The target is a DUF6514 family protein from Eubacteriales.

Target sequence: MLFNKVYVGEAVENTLQIQYFVIQRENFYGIGLEEATERGILCDYEYFTEEQEEALEVAKMLQQGSVTLTSMTEILDDYIQ

Starting antibody Fv, numbered sequentially along each chain: VH: QVQLQESGPGLVKPSETLSLTCTVSGFIDDFNESHWVRQAPGKGLEWLGVIDYEGDSDYNTPFTSRLTISVDTSKNQFSLKLSSVTAADTAVYYCAREEFNSLAHWGQGTLVTVSS VL: EIVLTQSPDFQSVTPKEKVTITCRASQSILNQLHWYQQKPDQSPKLLIKHTNQLMSGIPSRFSGSGSGTDFTLTINSLEAEDAATYYCQQAFGLRRTFGQGTKLEIK

All structures and binding outcomes here are predicted by computation, and none is measured.

## Trial 1: heavy F100M, light N31D

Heavy F100M with light N31D reduces predicted binding relative to the starting design, which remains the template. Heavy Phe100 in CDR-H3 rests against target Gln19, Glu34, Ala36 and Ile41, while light Asn31 in CDR-L1 hydrogen-bonds to the backbone of target Tyr7. The variant cannot be placed reliably, and either the lost ring or the added charge could be responsible.

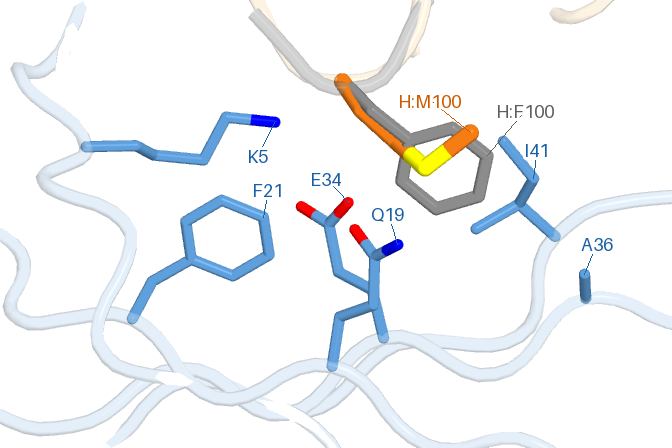
Heavy F100M laid onto the template's pose, with the old side chain gray, the new one orange and target residues including Gln19, Phe21 and Ile41 blue. The close-ups each come from a single predicted structure, whose polar contacts are dashed; the discussion ignores those that don't recur across predictions.

## Trial 2: heavy N32Q, heavy E33Y

Heavy N32Q and E33Y, both in CDR-H1, outperform the template in silico and are carried forward. Heavy Tyr33 keeps the glutamate's contact with target Leu2 and adds hydrogen bonds to the backbone of target Met1 and Phe3. Heavy Gln32 brushes more of the target than asparagine does. The new bonds are a plausible cause, though neither mutation is tested alone.

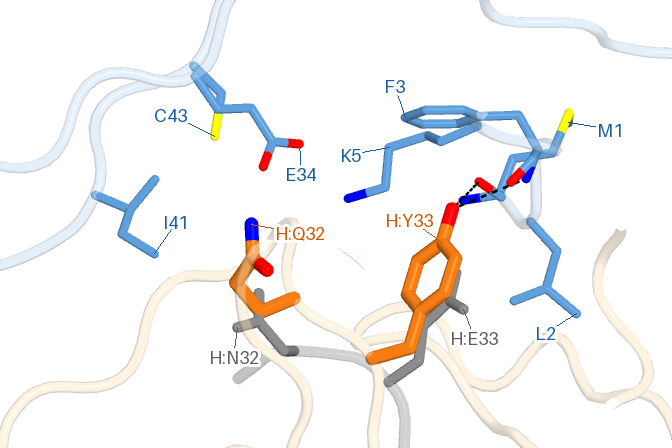
Heavy E33Y and N32Q with target Met1, Leu2, Phe3 and Ile41.

## Trial 3: light Q32W

Light Q32W is predicted to impair binding severely. In the template, this CDR-L1 glutamine lies against target Val6 and Tyr7 and hydrogen-bonds to the latter's backbone. With tryptophan, no dependable complex emerges, which suggests that a bulky ring cannot replace an amide so close to the target strand.

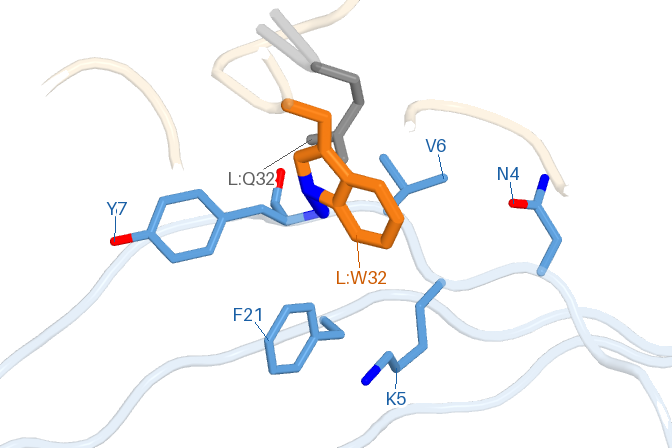
Light Q32W beside target Lys5, Val6 and Tyr7.

## Trial 4: heavy D29L, heavy F100V

With heavy D29L and F100V, predicted binding is essentially unchanged, and the template stays. Heavy Val100 retains target Gln19 and Phe21 but falls short of Glu34, Ala36 and Ile41. Heavy Leu29 settles against target Ile41, which the aspartate only grazes, and may offset some of that loss.

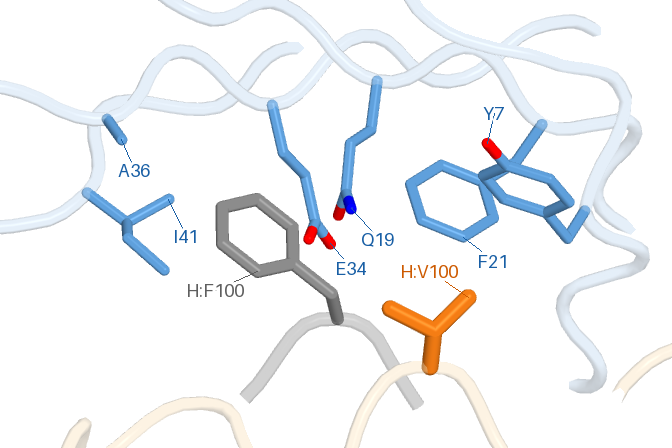
Heavy F100V with target Gln19, Phe21 and Ile41.

## Trial 5: heavy D58I, heavy F100V

Pairing heavy D58I with F100V performs about as well as the template in silico. Heavy Ile58 in CDR-H2 firms up a marginal contact with target Leu2, while heavy Val100 keeps only target Phe21. The ring at heavy 100 appears replaceable, although both valine variants carry a second mutation that could compensate.

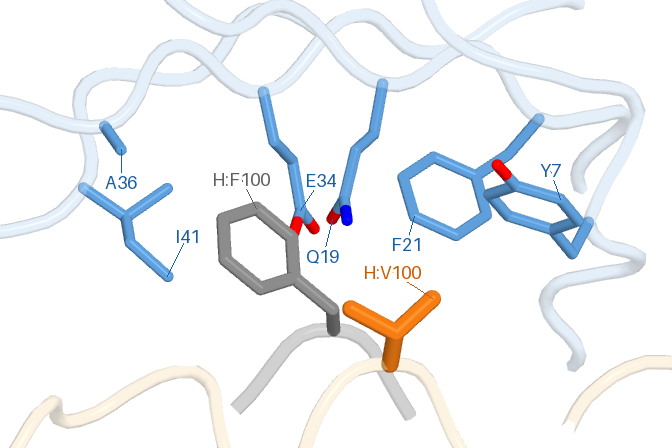
Heavy F100V among target Phe21, Glu34 and Ala36.

## Trial 6: heavy E54D

Heavy E54D makes no appreciable difference to predicted binding. Both acids hydrogen-bond from CDR-H2 to the backbone of target Met1, so side-chain length seems to matter little here.

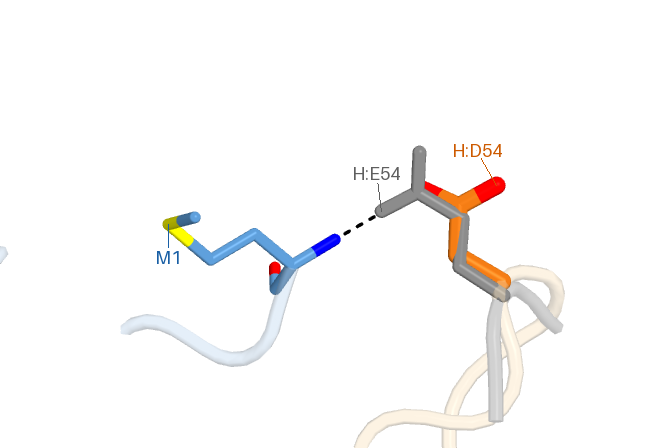
Heavy E54D next to target Met1.

## Trial 7: light Q32I, light Q53Y

Light Q32I with Q53Y underperforms by a wide margin in silico. The template's light Gln32 bonds to the backbone of target Tyr7, and light Gln53 in CDR-L2 bonds to target Tyr7 and Gln19. The variant has no trustworthy placement. Isoleucine's side chain cannot hydrogen-bond, which fits a need for an amide at light 32, but the tyrosine may also contribute.

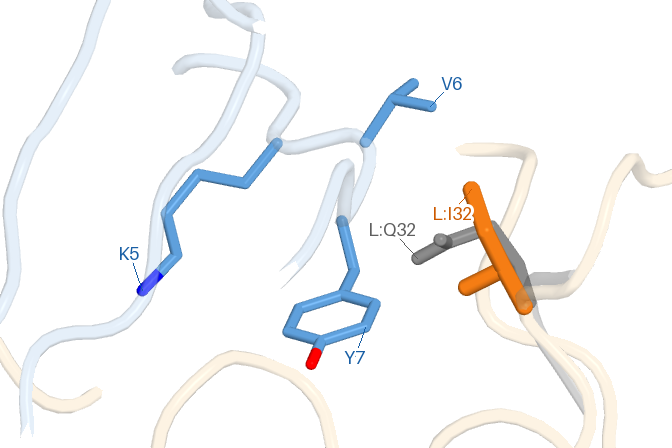
Light Q32I laid onto the template's pose, with target Lys5, Val6 and Tyr7.

## Trial 8: heavy F27D, light A91G

Predicted binding under heavy F27D and light A91G is reduced. Heavy Phe27 in CDR-H1 covers target Arg39 and Gly40, whereas aspartate keeps only the arginine. Light Gly91 gives up a faint contact with target Asn4, and light Asn31 loses its bond to target Tyr7. These small shifts do not single out a cause.

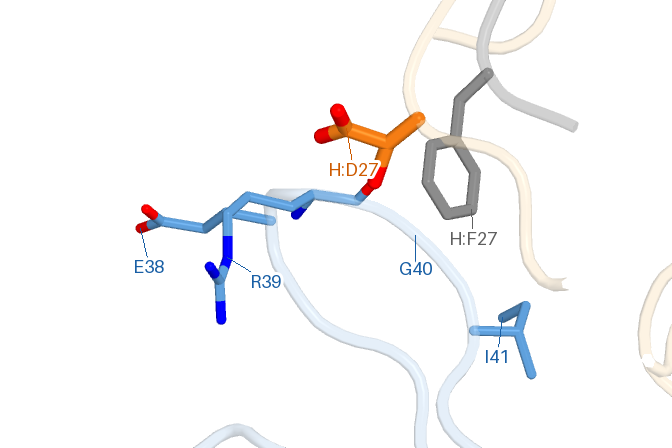
Heavy F27D near target Glu38, Arg39 and Gly40.

## Trial 9: heavy Y33M, heavy N101Y

Together, heavy Y33M and N101Y sharply reduce predicted binding. They remove the tyrosine that bonds to the backbone of target Met1 and Phe3, and the CDR-H3 asparagine that bonds to the backbone of target Lys5. No reliable complex is modelled. A large ring at heavy 101 may crowd the strand, but its effect cannot be separated from the methionine's.

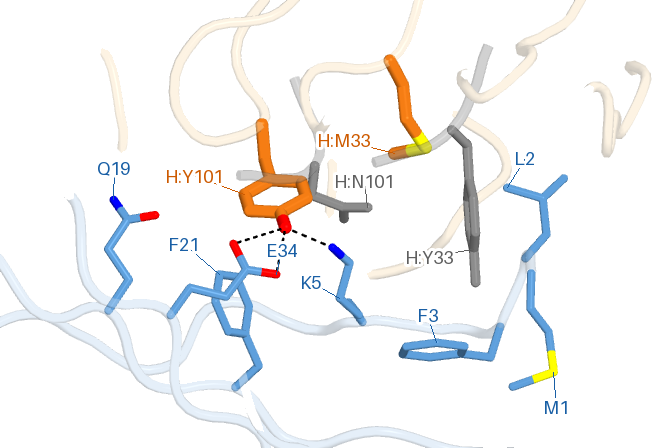
Heavy N101Y and Y33M with target Met1, Phe3, Lys5 and Phe21.

## Trial 10: heavy E54M, light G93N

Heavy E54M plus light G93N leaves predicted binding about level. Methionine forfeits the hydrogen bond to target Met1. Light 93 in CDR-L3 still only skims target Asn4, but the backbone of light Leu94 gains a bond to that residue. The changes may cancel, or both may be minor.

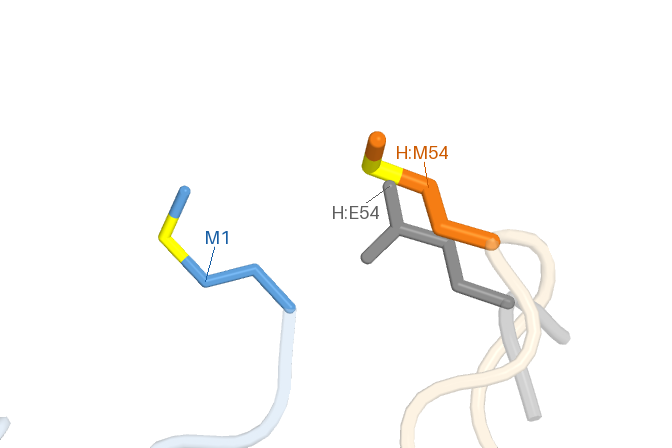
Heavy E54M beside target Met1.

## Trial 11: heavy N101D, light L94I

Heavy N101D and light L94I are predicted to impair binding. Heavy Asp101 loses the bond to the backbone of target Lys5, while light Ile94 keeps target Leu2 and Phe3 and adds Asn4. The aspartate is the likelier cause, since it lacks asparagine's hydrogen-bond donor, though it is not tested alone.

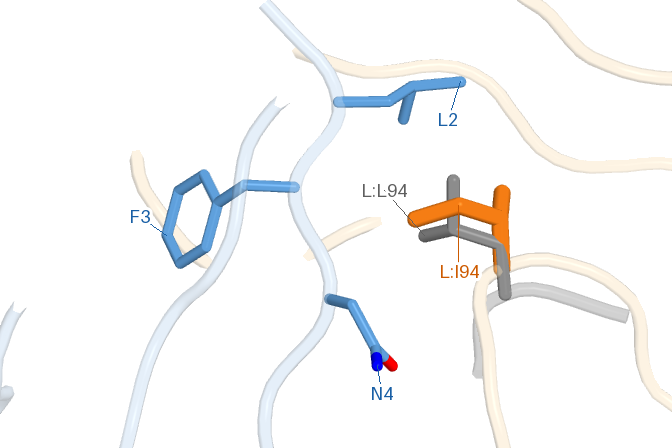
Light L94I with target Leu2, Phe3 and Asn4.

## Trial 12: heavy E54D, light M55L

Combining heavy E54D with light M55L has little effect on predicted binding. Heavy Asp54 again preserves the bond to target Met1, and neither side chain at light 55 touches the target consistently.

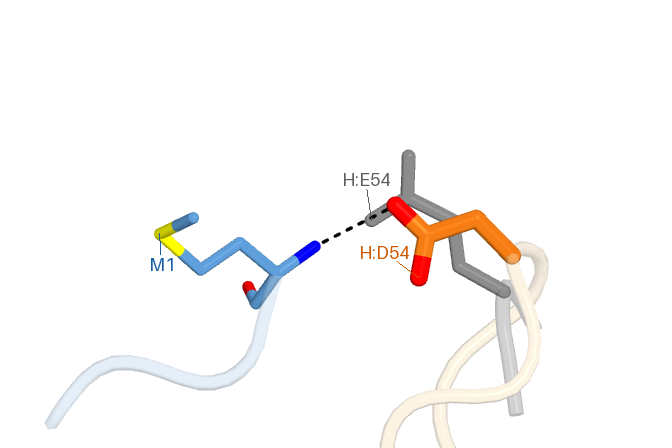
Heavy E54D and target Met1.

## Trial 13: heavy F27E, light H50Y

The variant with heavy F27E and light H50Y underperforms in silico. Heavy Glu27 lets go of target Arg39 and Gly40. Light Tyr50 in CDR-L2 keeps the histidine's contact with target Tyr7 but loses target Phe21, as does heavy Phe100. An acid at heavy 27 again accompanies a decline, although looser packing around target Phe21 could equally explain it.

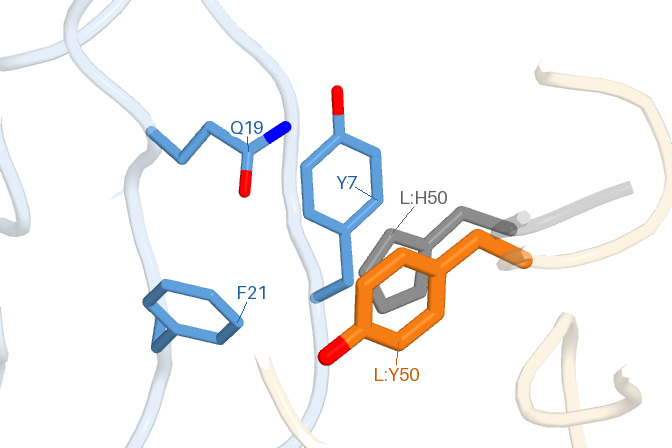
Light H50Y with target Tyr7, Gln19 and Phe21.

## Trial 14: light N31L

Light N31L improves predicted binding and joins the template. Leucine trades a hydrogen bond to the backbone of target Tyr7 for nonpolar contact with that residue. Elsewhere, heavy Asp29 gains packing and a hydrogen bond at target Ile41, and light Gln53 reaches target Glu10. Because the mutation is made alone, it earns the credit, and packing appears more useful here than the bond.

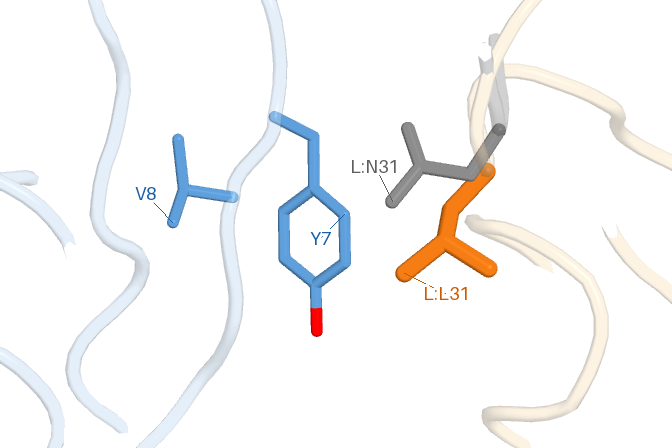
Light N31L beside target Tyr7 and Val8.

## Trial 15: light L31F, light K49G

Light L31F with K49G brings a large reduction in predicted binding. Light Phe31 only grazes target Tyr7, and glycine at framework position 49 drops the lysine's faint contacts with target Gln17 and Gln19. Heavy Asp29 and Gln32 also lose their hold on target Ile41. The ring may fit poorly, or the glycine may unsettle the adjacent CDR-L2.

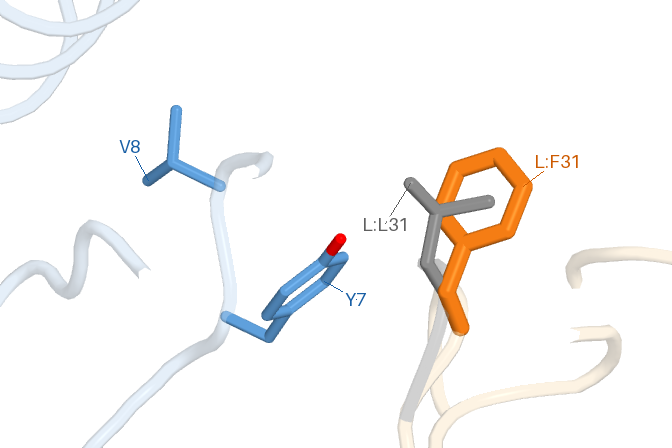
Light L31F with target Tyr7 and Val8.

## Trial 16: heavy F27N

After heavy F27N, predicted binding is about the same, so the template keeps phenylalanine. Asparagine exchanges packing against target Arg39 and Gly40 for a hydrogen bond to the arginine's backbone. The ring therefore seems dispensable, and the declines in trials 8 and 13 may reflect negative charge or the accompanying mutations.

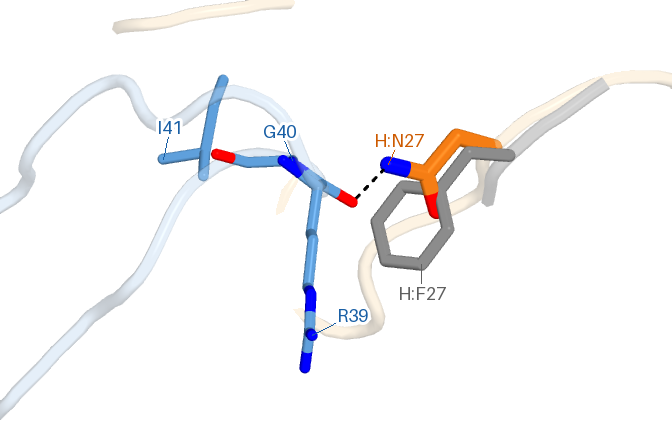
Heavy F27N near target Arg39, Gly40 and Ile41.

## Trial 17: heavy Y33N, light Q32N

Heavy Y33N and light Q32N are predicted to improve binding, and both enter the template. Heavy Asn33 gives up the bond to target Phe3 and most contact with Leu2. Light Asn32 loses a bond to target Lys5 but keeps Val6, Tyr7 and the Tyr7 backbone bond. Meanwhile heavy Asn101 meets target Phe21, light Phe92 meets target Val6, and light Gln53 bonds to target Glu10. The shorter side chains may let neighbouring loops sit closer, though neither can be credited alone.

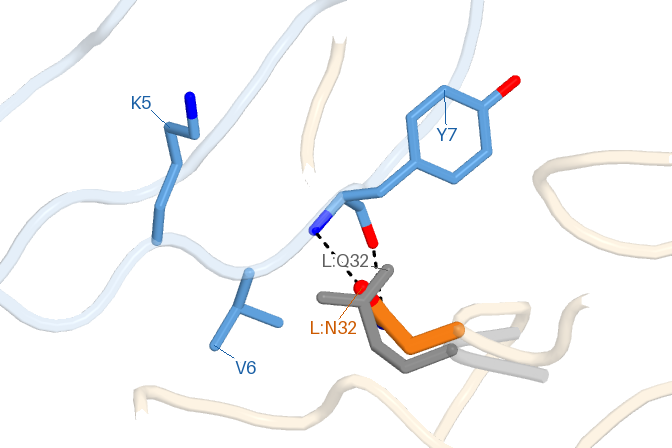
Light Q32N alongside target Lys5, Val6 and Tyr7.

## Trial 18: heavy V50W, light K49H

Heavy V50W with light K49H underperforms the template in silico. Heavy Trp50 in CDR-H2 engages target Leu2 more fully than valine, and light 49 remains peripheral. However, heavy Asp56 loses target Leu2, heavy Asn101 loses target Phe21, and light His50 loses its bond to target Gln19. These losses may outweigh the contacts gained.

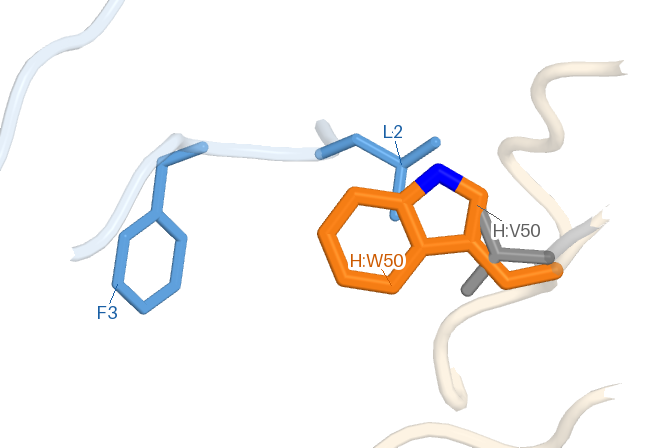
Heavy V50W with target Leu2 and Phe3.

## The final design and what the predictions favor

The best design is the trial 17 variant, which far outperforms the start in silico. It differs from the start by heavy N32Q and E33N and light N31L and Q32N.

Final sequence: VH: QVQLQESGPGLVKPSETLSLTCTVSGFIDDFQNSHWVRQAPGKGLEWLGVIDYEGDSDYNTPFTSRLTISVDTSKNQFSLKLSSVTAADTAVYYCAREEFNSLAHWGQGTLVTVSS VL: EIVLTQSPDFQSVTPKEKVTITCRASQSILLNLHWYQQKPDQSPKLLIKHTNQLMSGIPSRFSGSGSGTDFTLTINSLEAEDAATYYCQQAFGLRRTFGQGTKLEIK

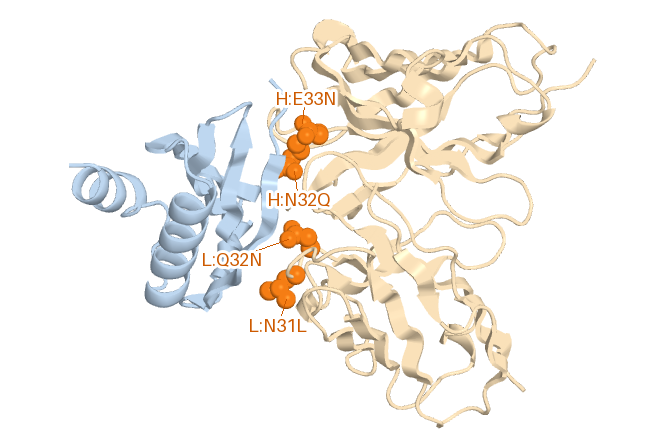
The final complex, with the target pale blue, the binder pale orange and side chains that differ from the start as orange spheres.

The predictions favor a binder that follows the target from Met1 to Tyr7 and covers the strand surface around Gln19, Phe21 and Ile41. Small amides suit the positions that bond to the target backbone: light Asn32 at target Tyr7 and heavy Asn101 at target Lys5. Leucine is favored at light 31, against target Tyr7, with light His50 and Gln53 supplying packing and hydrogen bonds nearby.

Heavy Asp52 and light Leu94 hold the target's N-terminus in the model, while heavy Phe31 and Phe100 provide nonpolar contact with target Ile41. There is room to vary heavy 54, to use asparagine at heavy 27 and, in the pairings tried, to use valine at heavy 100.

The clearest thing to avoid is tryptophan at light 32. On the weaker evidence of paired mutations, the predictions also disfavor isoleucine there, tyrosine or aspartate at heavy 101, acids at heavy 27 or light 31, and larger aromatic side chains at light 31, light 50, light 53 or heavy 50.